The target is a putative pre-16S rRNA nuclease from Armatimonas, possibly one domain of it: MRLLGVDLGTKRIGIAVTDELGFGAYPRTTLARARSRAEDIAAILAWAEREAAEAIVIGLPLSFQGTKNDWTLHCERFAAALGESTALPIILQDEFLSSQEAQADLIAAGVSRKRRDAVIDQAAAVRILESYLKSQ

The starting binder is a nanobody: QVQLVETGGGLVQPGGSLKLSCAASGSVLSMRASGWYRQAPGKQRELVATMGGDGSTYSEDSVKGRFTISRDNAKNTVYLQMNSLKPEDTAVYYCNAIIKGNNYELYWGQGTQVTVSS

The site spans a target helix carrying Leu73, Glu76, Arg77, Ala80 and Glu84, a strand running from Ile90 to Leu92, loop residues Leu62 and Lys68, and the chain's end around Tyr132, Ser135 and Gln136. Numbering is sequential along each chain, with no antibody scheme. All structures and outcomes here are a model's predictions, unverified by measurement.

## Position 32 in CDR1

Problem: Could you tell me whether alanine in place of Arg32 improves the binder's affinity?

Solution: No, predicted affinity drops. Arg32 rests against the target's Leu62, and the mutant cannot be placed with confidence. A methyl group is probably too short to replace that contact. The starting design remains the running best.

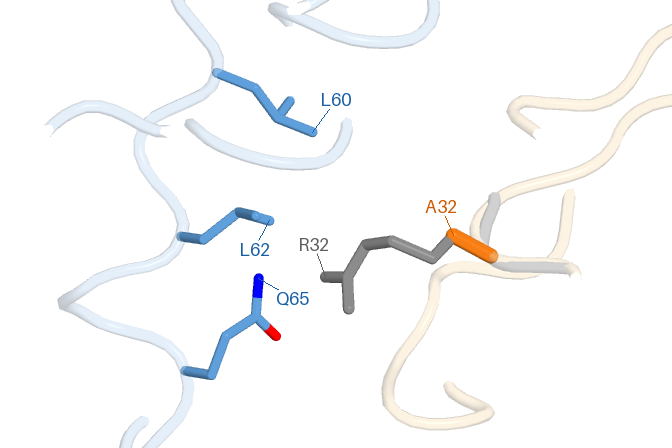
Alanine (orange) in place of Arg32 (gray), laid onto the earlier pose, with target Leu60, Leu62 and Gln65 in blue. In every panel, a dashed line is a polar contact in that particular model; a bond that most other predictions lack is treated as absent in the text.

## Position 103 in CDR3

Problem: Can tyrosine in place of Asn103 be regarded as beneficial?

Solution: No, it is predicted to be detrimental. Asn103 hydrogen-bonds to the target's Gln136, whereas the mutant has no reliable pose. The ring may be too bulky here, and Asn103 stays.

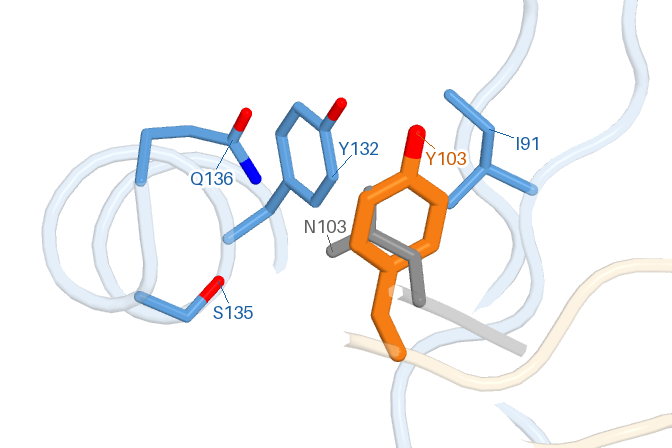
Tyrosine in place of Asn103, with target Tyr132, Ser135 and Gln136.

## Position 58 in CDR2

Problem: Does aspartate in place of Tyr58 reduce affinity?

Solution: No, modelled affinity seems to increase. Tyr58 lies against the target's Arg77, while aspartate makes no lasting contact, so contacts alone do not explain the gain. A negative charge near Arg77 may help from a distance. This mutant becomes the running best.

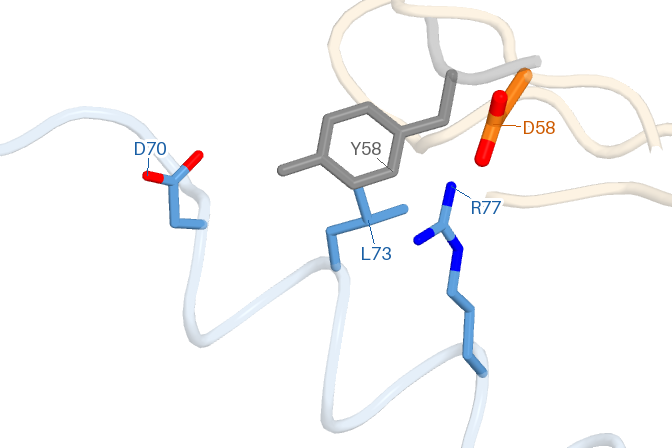
Aspartate in place of Tyr58, with target Asp70, Leu73 and Arg77.

## Position 104 in CDR3

Problem: What is the expected affinity change with asparagine in place of Tyr104?

Solution: A large decrease. Tyr104 covers the target's Leu62 and Leu92, and its backbone hydrogen-bonds to that of Leu92. With asparagine, the docking becomes uncertain. A small polar amide is probably a poor cover for these leucines, and the edit is dropped.

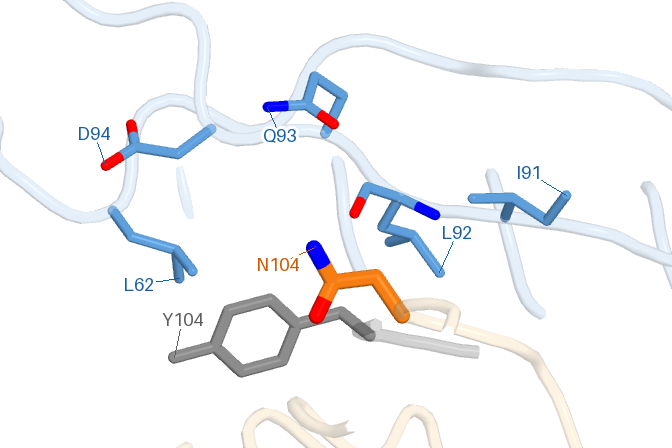
Asparagine in place of Tyr104, laid onto the earlier pose, with target Leu62, Ile91 and Leu92.

## Position 106 in CDR3

Problem: Should lysine in place of Leu106 be considered a downgrade from the running best?

Solution: Yes, a large predicted downgrade. Leu106 nestles against the target's Ala80 and Ile90 and forms a backbone hydrogen bond with Ile90. The mutant finds no convincing pose, plausibly because a charge is costly to bury on this nonpolar patch. Leucine stays.

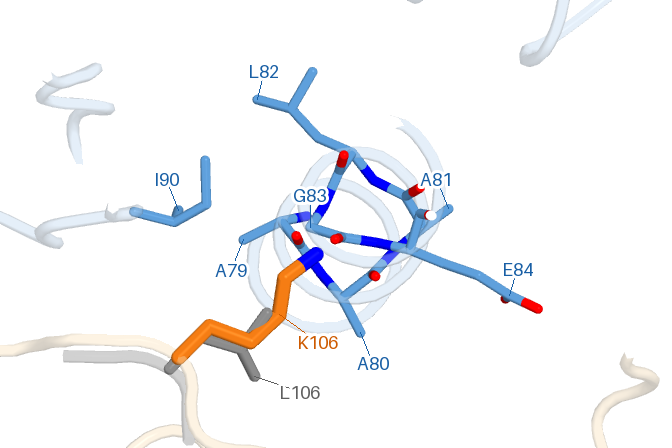
Lysine in place of Leu106, laid onto the earlier pose, with target Ala80, Glu84 and Ile90.

## Position 50 in CDR2

Problem: Say we put glutamate in place of Thr50. Gain, loss, or no real change in binding?

Solution: A large predicted gain. Thr50 hydrogen-bonds to the target's Arg77, whereas glutamate only grazes it in this model. That slight contact explains little, but attraction between the opposite charges is a reasonable inference. Glu50 joins Asp58 in the running best.

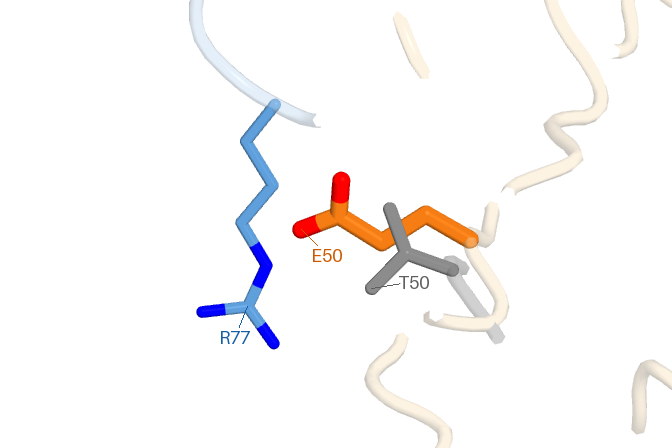
Glutamate in place of Thr50, with target Arg77.

## Position 58 revisited

Problem: Could you tell me whether tyrosine in place of Asp58, a reversion, improves affinity?

Solution: No, computed affinity drops. Aspartate has no consistent contact, and the restored ring just brushes the target's Arg77. Aspartate is thus preferred with or without Glu50, perhaps for its charge, and is retained.

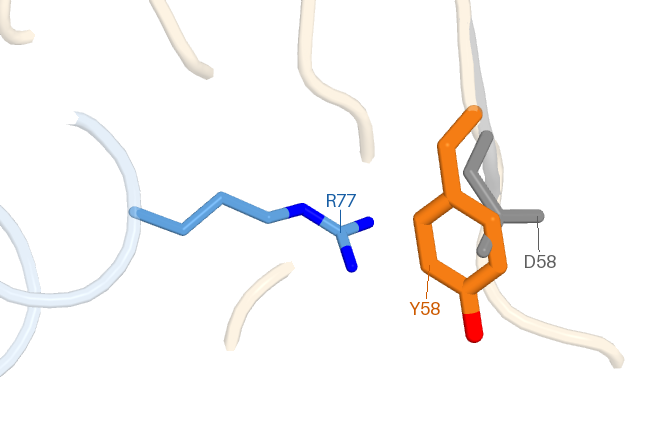
Tyrosine in place of Asp58, with target Arg77.

## Position 33 in CDR1

Problem: Can arginine in place of Ala33 be regarded as beneficial?

Solution: Yes, it is predicted to be beneficial. Alanine touches only the target's Glu76, while arginine also reaches Ala80, and the binder's Asn103 regains its hydrogen bond to Gln136. The longer side chain covers more of the helix, and its charge may suit Glu76. Arg33 is carried forward with Glu50 and Asp58.

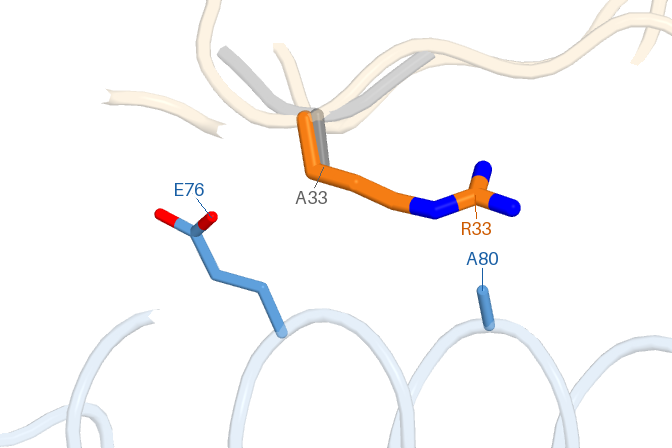
Arginine in place of Ala33, with target Glu76 and Ala80.

## Position 33 revisited

Problem: Does lysine in place of Arg33 reduce affinity?

Solution: Yes, modelled affinity seems to decrease. Lysine keeps the contacts with the target's Glu76 and Ala80 and adds one with Arg77. Positive charge alone is evidently not enough: arginine's flat tip may fit better, or lysine may sit too near the like-charged Arg77. Arg33 stays.

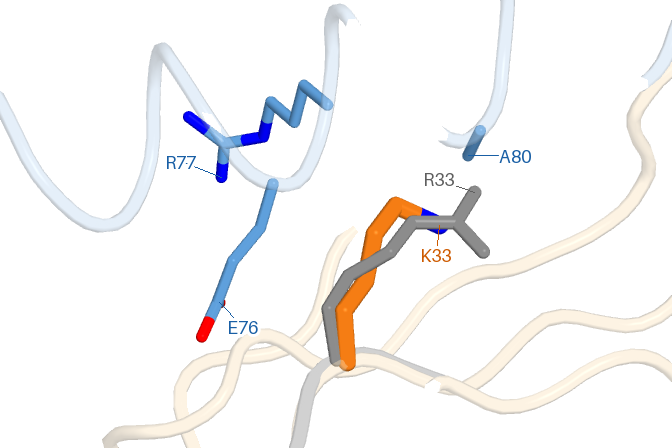
Lysine in place of Arg33, with target Glu76, Arg77 and Ala80.

## Position 32 revisited

Problem: What is the expected affinity change with tyrosine in place of Arg32?

Solution: A large decrease. In the running best, Arg32 forms a salt bridge with the target's Glu76. Tyrosine offers Glu76 a hydrogen bond instead and also touches Leu62. The binder's Arg33 picks up a salt bridge to Glu76 but leaves Ala80, and its Arg45 displaces its Tyr37 at the target's Glu84. These new contacts apparently do not repay the lost ones, so Arg32 is kept.

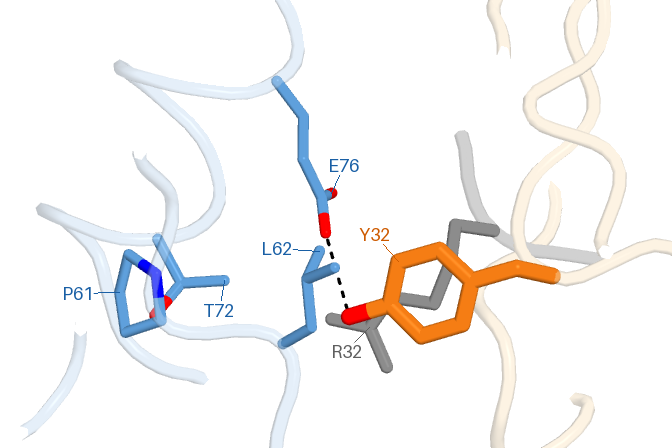
Tyrosine in place of Arg32, with target Leu62, Thr72 and Glu76.

## Position 96 in CDR3

Problem: Should isoleucine in place of Asn96 be considered a downgrade?

Solution: Yes, a large one in the model. Both residues merely skim the target's Ala80, so the cause may be indirect, with the branched side chain shifting its neighbors. The binder's Arg33 leaves Ala80, Tyr37 loses its hydrogen bond to Glu84, and Glu50 comes away from Arg77. New contacts from its Arg33, Arg45 and Asp58 do not appear to compensate. Asn96 stays.

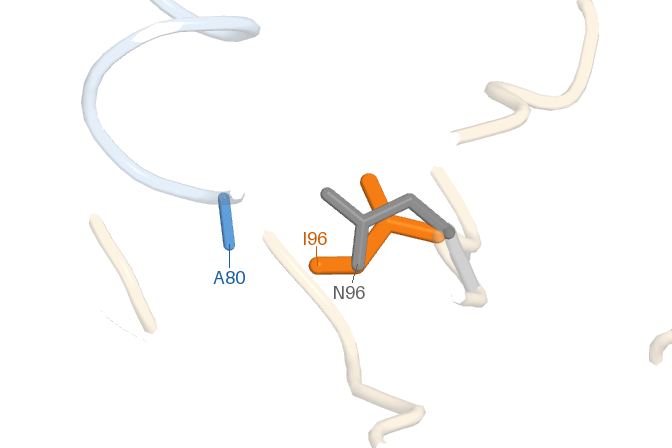
Isoleucine in place of Asn96, with target Ala80.

## Position 98 in CDR3

Problem: Say we put arginine in place of Ile98. Gain, loss, or no real change?

Solution: A large predicted loss. Ile98 fits against the target's Glu76 and Leu92, and the mutant cannot be docked with any certainty. Although Glu76 is acidic, this spot seems to need a compact nonpolar side chain. The edit is discarded.

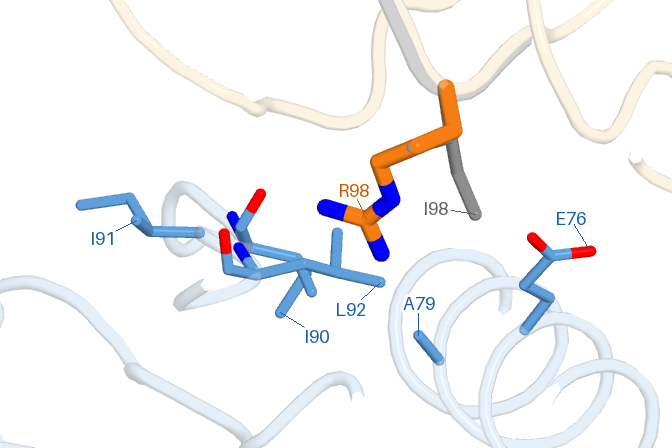
Arginine in place of Ile98, laid onto the earlier pose, with target Glu76, Ile90 and Leu92.

## Position 98 revisited

Problem: Could you tell me whether tyrosine in place of Ile98 improves affinity?

Solution: No, predicted affinity drops sharply. Isoleucine's fit against the target's Glu76 and Leu92 again gives way to an uncertain pose. Since a neutral ring fares badly too, the space between helix and strand may simply be too tight. Ile98 stays.

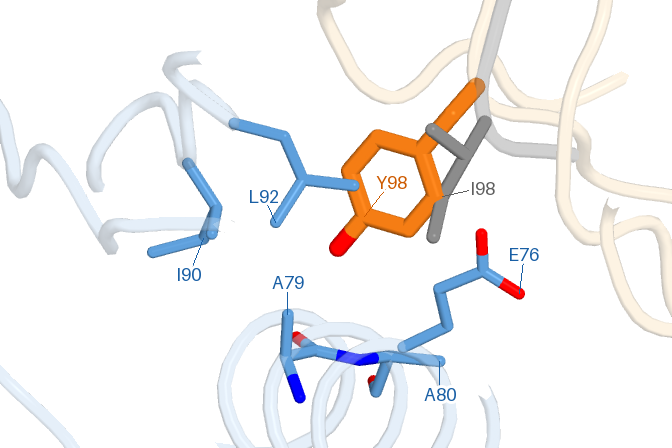
Tyrosine in place of Ile98, with target Glu76, Ala79 and Leu92.

## Position 53 in CDR2

Problem: Can lysine in place of Gly53 be regarded as beneficial?

Solution: No, it is predicted to be inconsequential. Glycine's backbone hydrogen-bonds to the target's Glu76, while lysine holds no stable contact. The binder's Arg33 gains a backbone hydrogen bond to Glu76 and a contact with Leu73, which may offset the loss. The running best is unchanged.

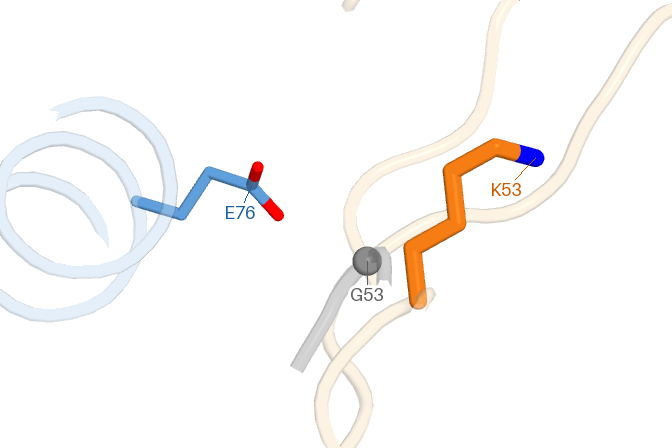
Lysine in place of Gly53, with target Glu76.

## Position 103 revisited

Problem: Does serine in place of Asn103 reduce affinity?

Solution: No, computed affinity seems steady. Asn103 now leans on the target's Tyr132 and hydrogen-bonds to Ser135 and Gln136, whereas serine only brushes Ile91 and Tyr132. Those bonds appear dispensable, which suggests that tyrosine's earlier trouble was its bulk. With nothing gained, Asn103 remains.

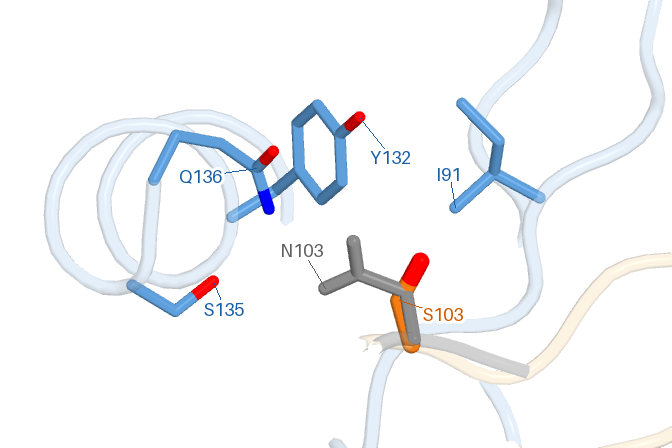
Serine in place of Asn103, with target Ile91, Tyr132, Ser135 and Gln136.

## Another side chain at position 32

Problem: What is the expected affinity change with glutamine in place of Arg32?

Solution: A large decrease. Glutamine gives up the salt bridge to the target's Glu76 and hydrogen-bonds to Lys68 instead. The binder's Gly53 loses its bond to Glu76, and Asn103 loses its bonds to Ser135 and Gln136. Alanine, tyrosine and glutamine all trail arginine, suggesting that its reach and charge matter. Arg32 stays.

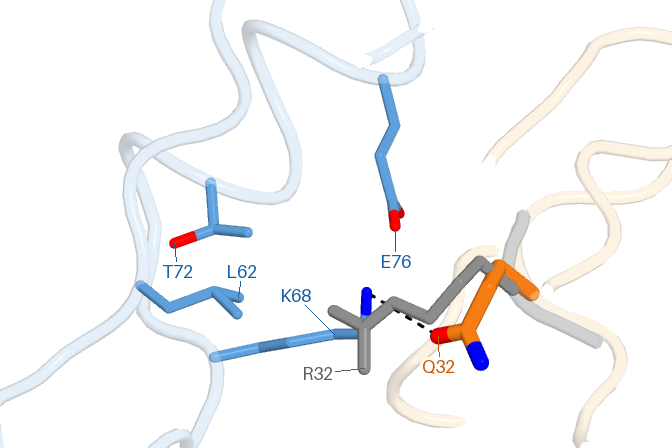
Glutamine in place of Arg32, with target Leu62, Lys68 and Glu76.

## Position 54 in CDR2

Problem: Should serine in place of Asp54 be considered a downgrade?

Solution: Yes, a predicted downgrade. Asp54 sits against the target's Leu73, while serine makes no persistent contact. The binder's Arg33 now touches Leu73, but hydrogen bonds vanish from its Tyr37 to Glu84, Gly53 to Glu76 and Asn103 to Ser135. Aspartate may help hold the loop in position, and it is kept.

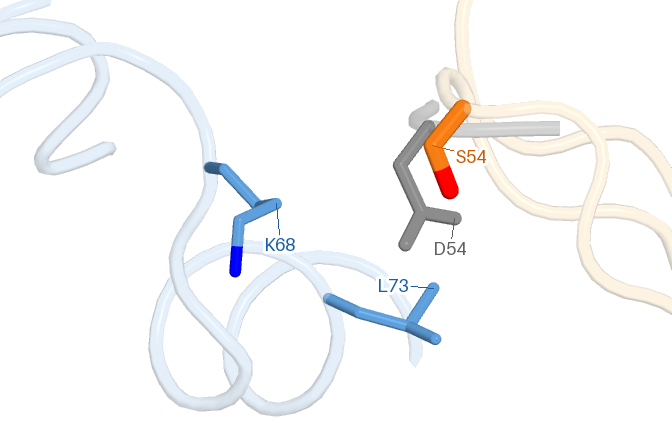
Serine in place of Asp54, with target Lys68 and Leu73.

## Position 53 revisited

Problem: Say we put leucine in place of Gly53. Gain, loss, or no real change?

Solution: No real change is predicted. As with lysine, the bond to the target's Glu76 disappears, the new side chain finds no regular partner, and the binder's Arg33 supplies a backbone bond to Glu76 instead. Asn103 also loses its bond to Ser135. Side chains here probably point away from the interface, and Gly53 remains.

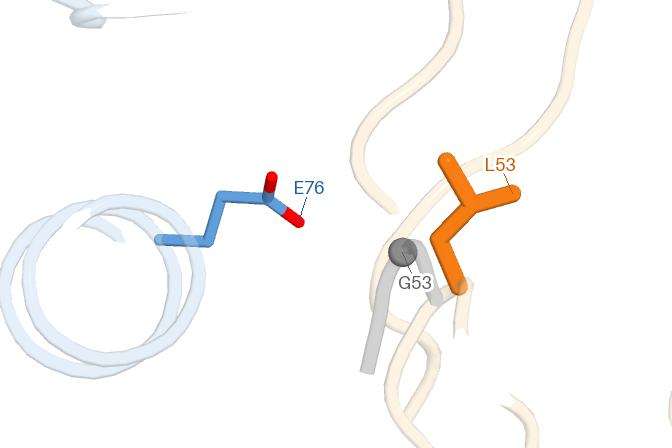
Leucine in place of Gly53, with target Glu76.

## The overall best design

The best design has arginine in place of Ala33, glutamate in place of Thr50 and aspartate in place of Tyr58: QVQLVETGGGLVQPGGSLKLSCAASGSVLSMRRSGWYRQAPGKQRELVAEMGGDGSTDSEDSVKGRFTISRDNAKNTVYLQMNSLKPEDTAVYYCNAIIKGNNYELYWGQGTQVTVSS

It is predicted to bind far better than the starting design. Its interface is modelled with confidence and includes a salt bridge from Glu50 to the target's Arg77.

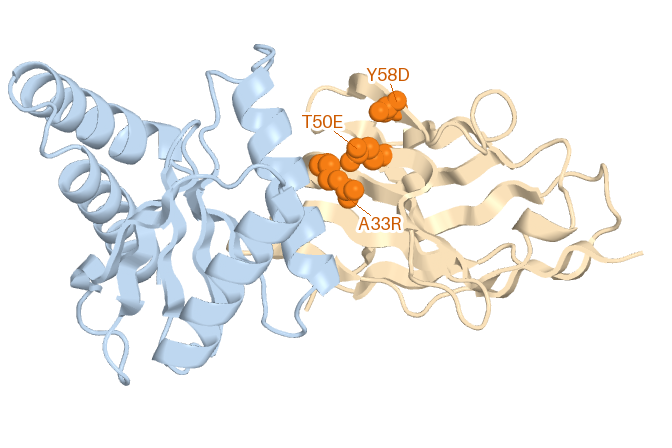
The final complex, with the target pale blue, the binder pale orange and the side chains that differ from the start as orange spheres.

## What this target wants

The predictions favor a nonpolar CDR3 core of Ile98, Tyr104 and Leu106, covering the target's Leu62, Ala80, Ile90 and Leu92, with backbone bonds from 104 and 106 to the target strand. They disfavor bulkier residues at 98, a small amide at 104 and a positive charge at 106.

Around that core, they favor matching the helix's charges: arginines at binder positions 32 and 33 by the target's Glu76, and acidic residues at 50 and 58 toward Arg77. Neutral replacements at 32 and lysine at 33 are best avoided. Asp54 and Asn96 are worth keeping, apparently for supporting contacts elsewhere. Framework residues Tyr37 and Trp108 meet the target's Glu84, though neither is tested by an edit.

The predictions leave freedom at 53, which accepts lysine or leucine, and some at 103, where a small polar side chain serves but tyrosine does not.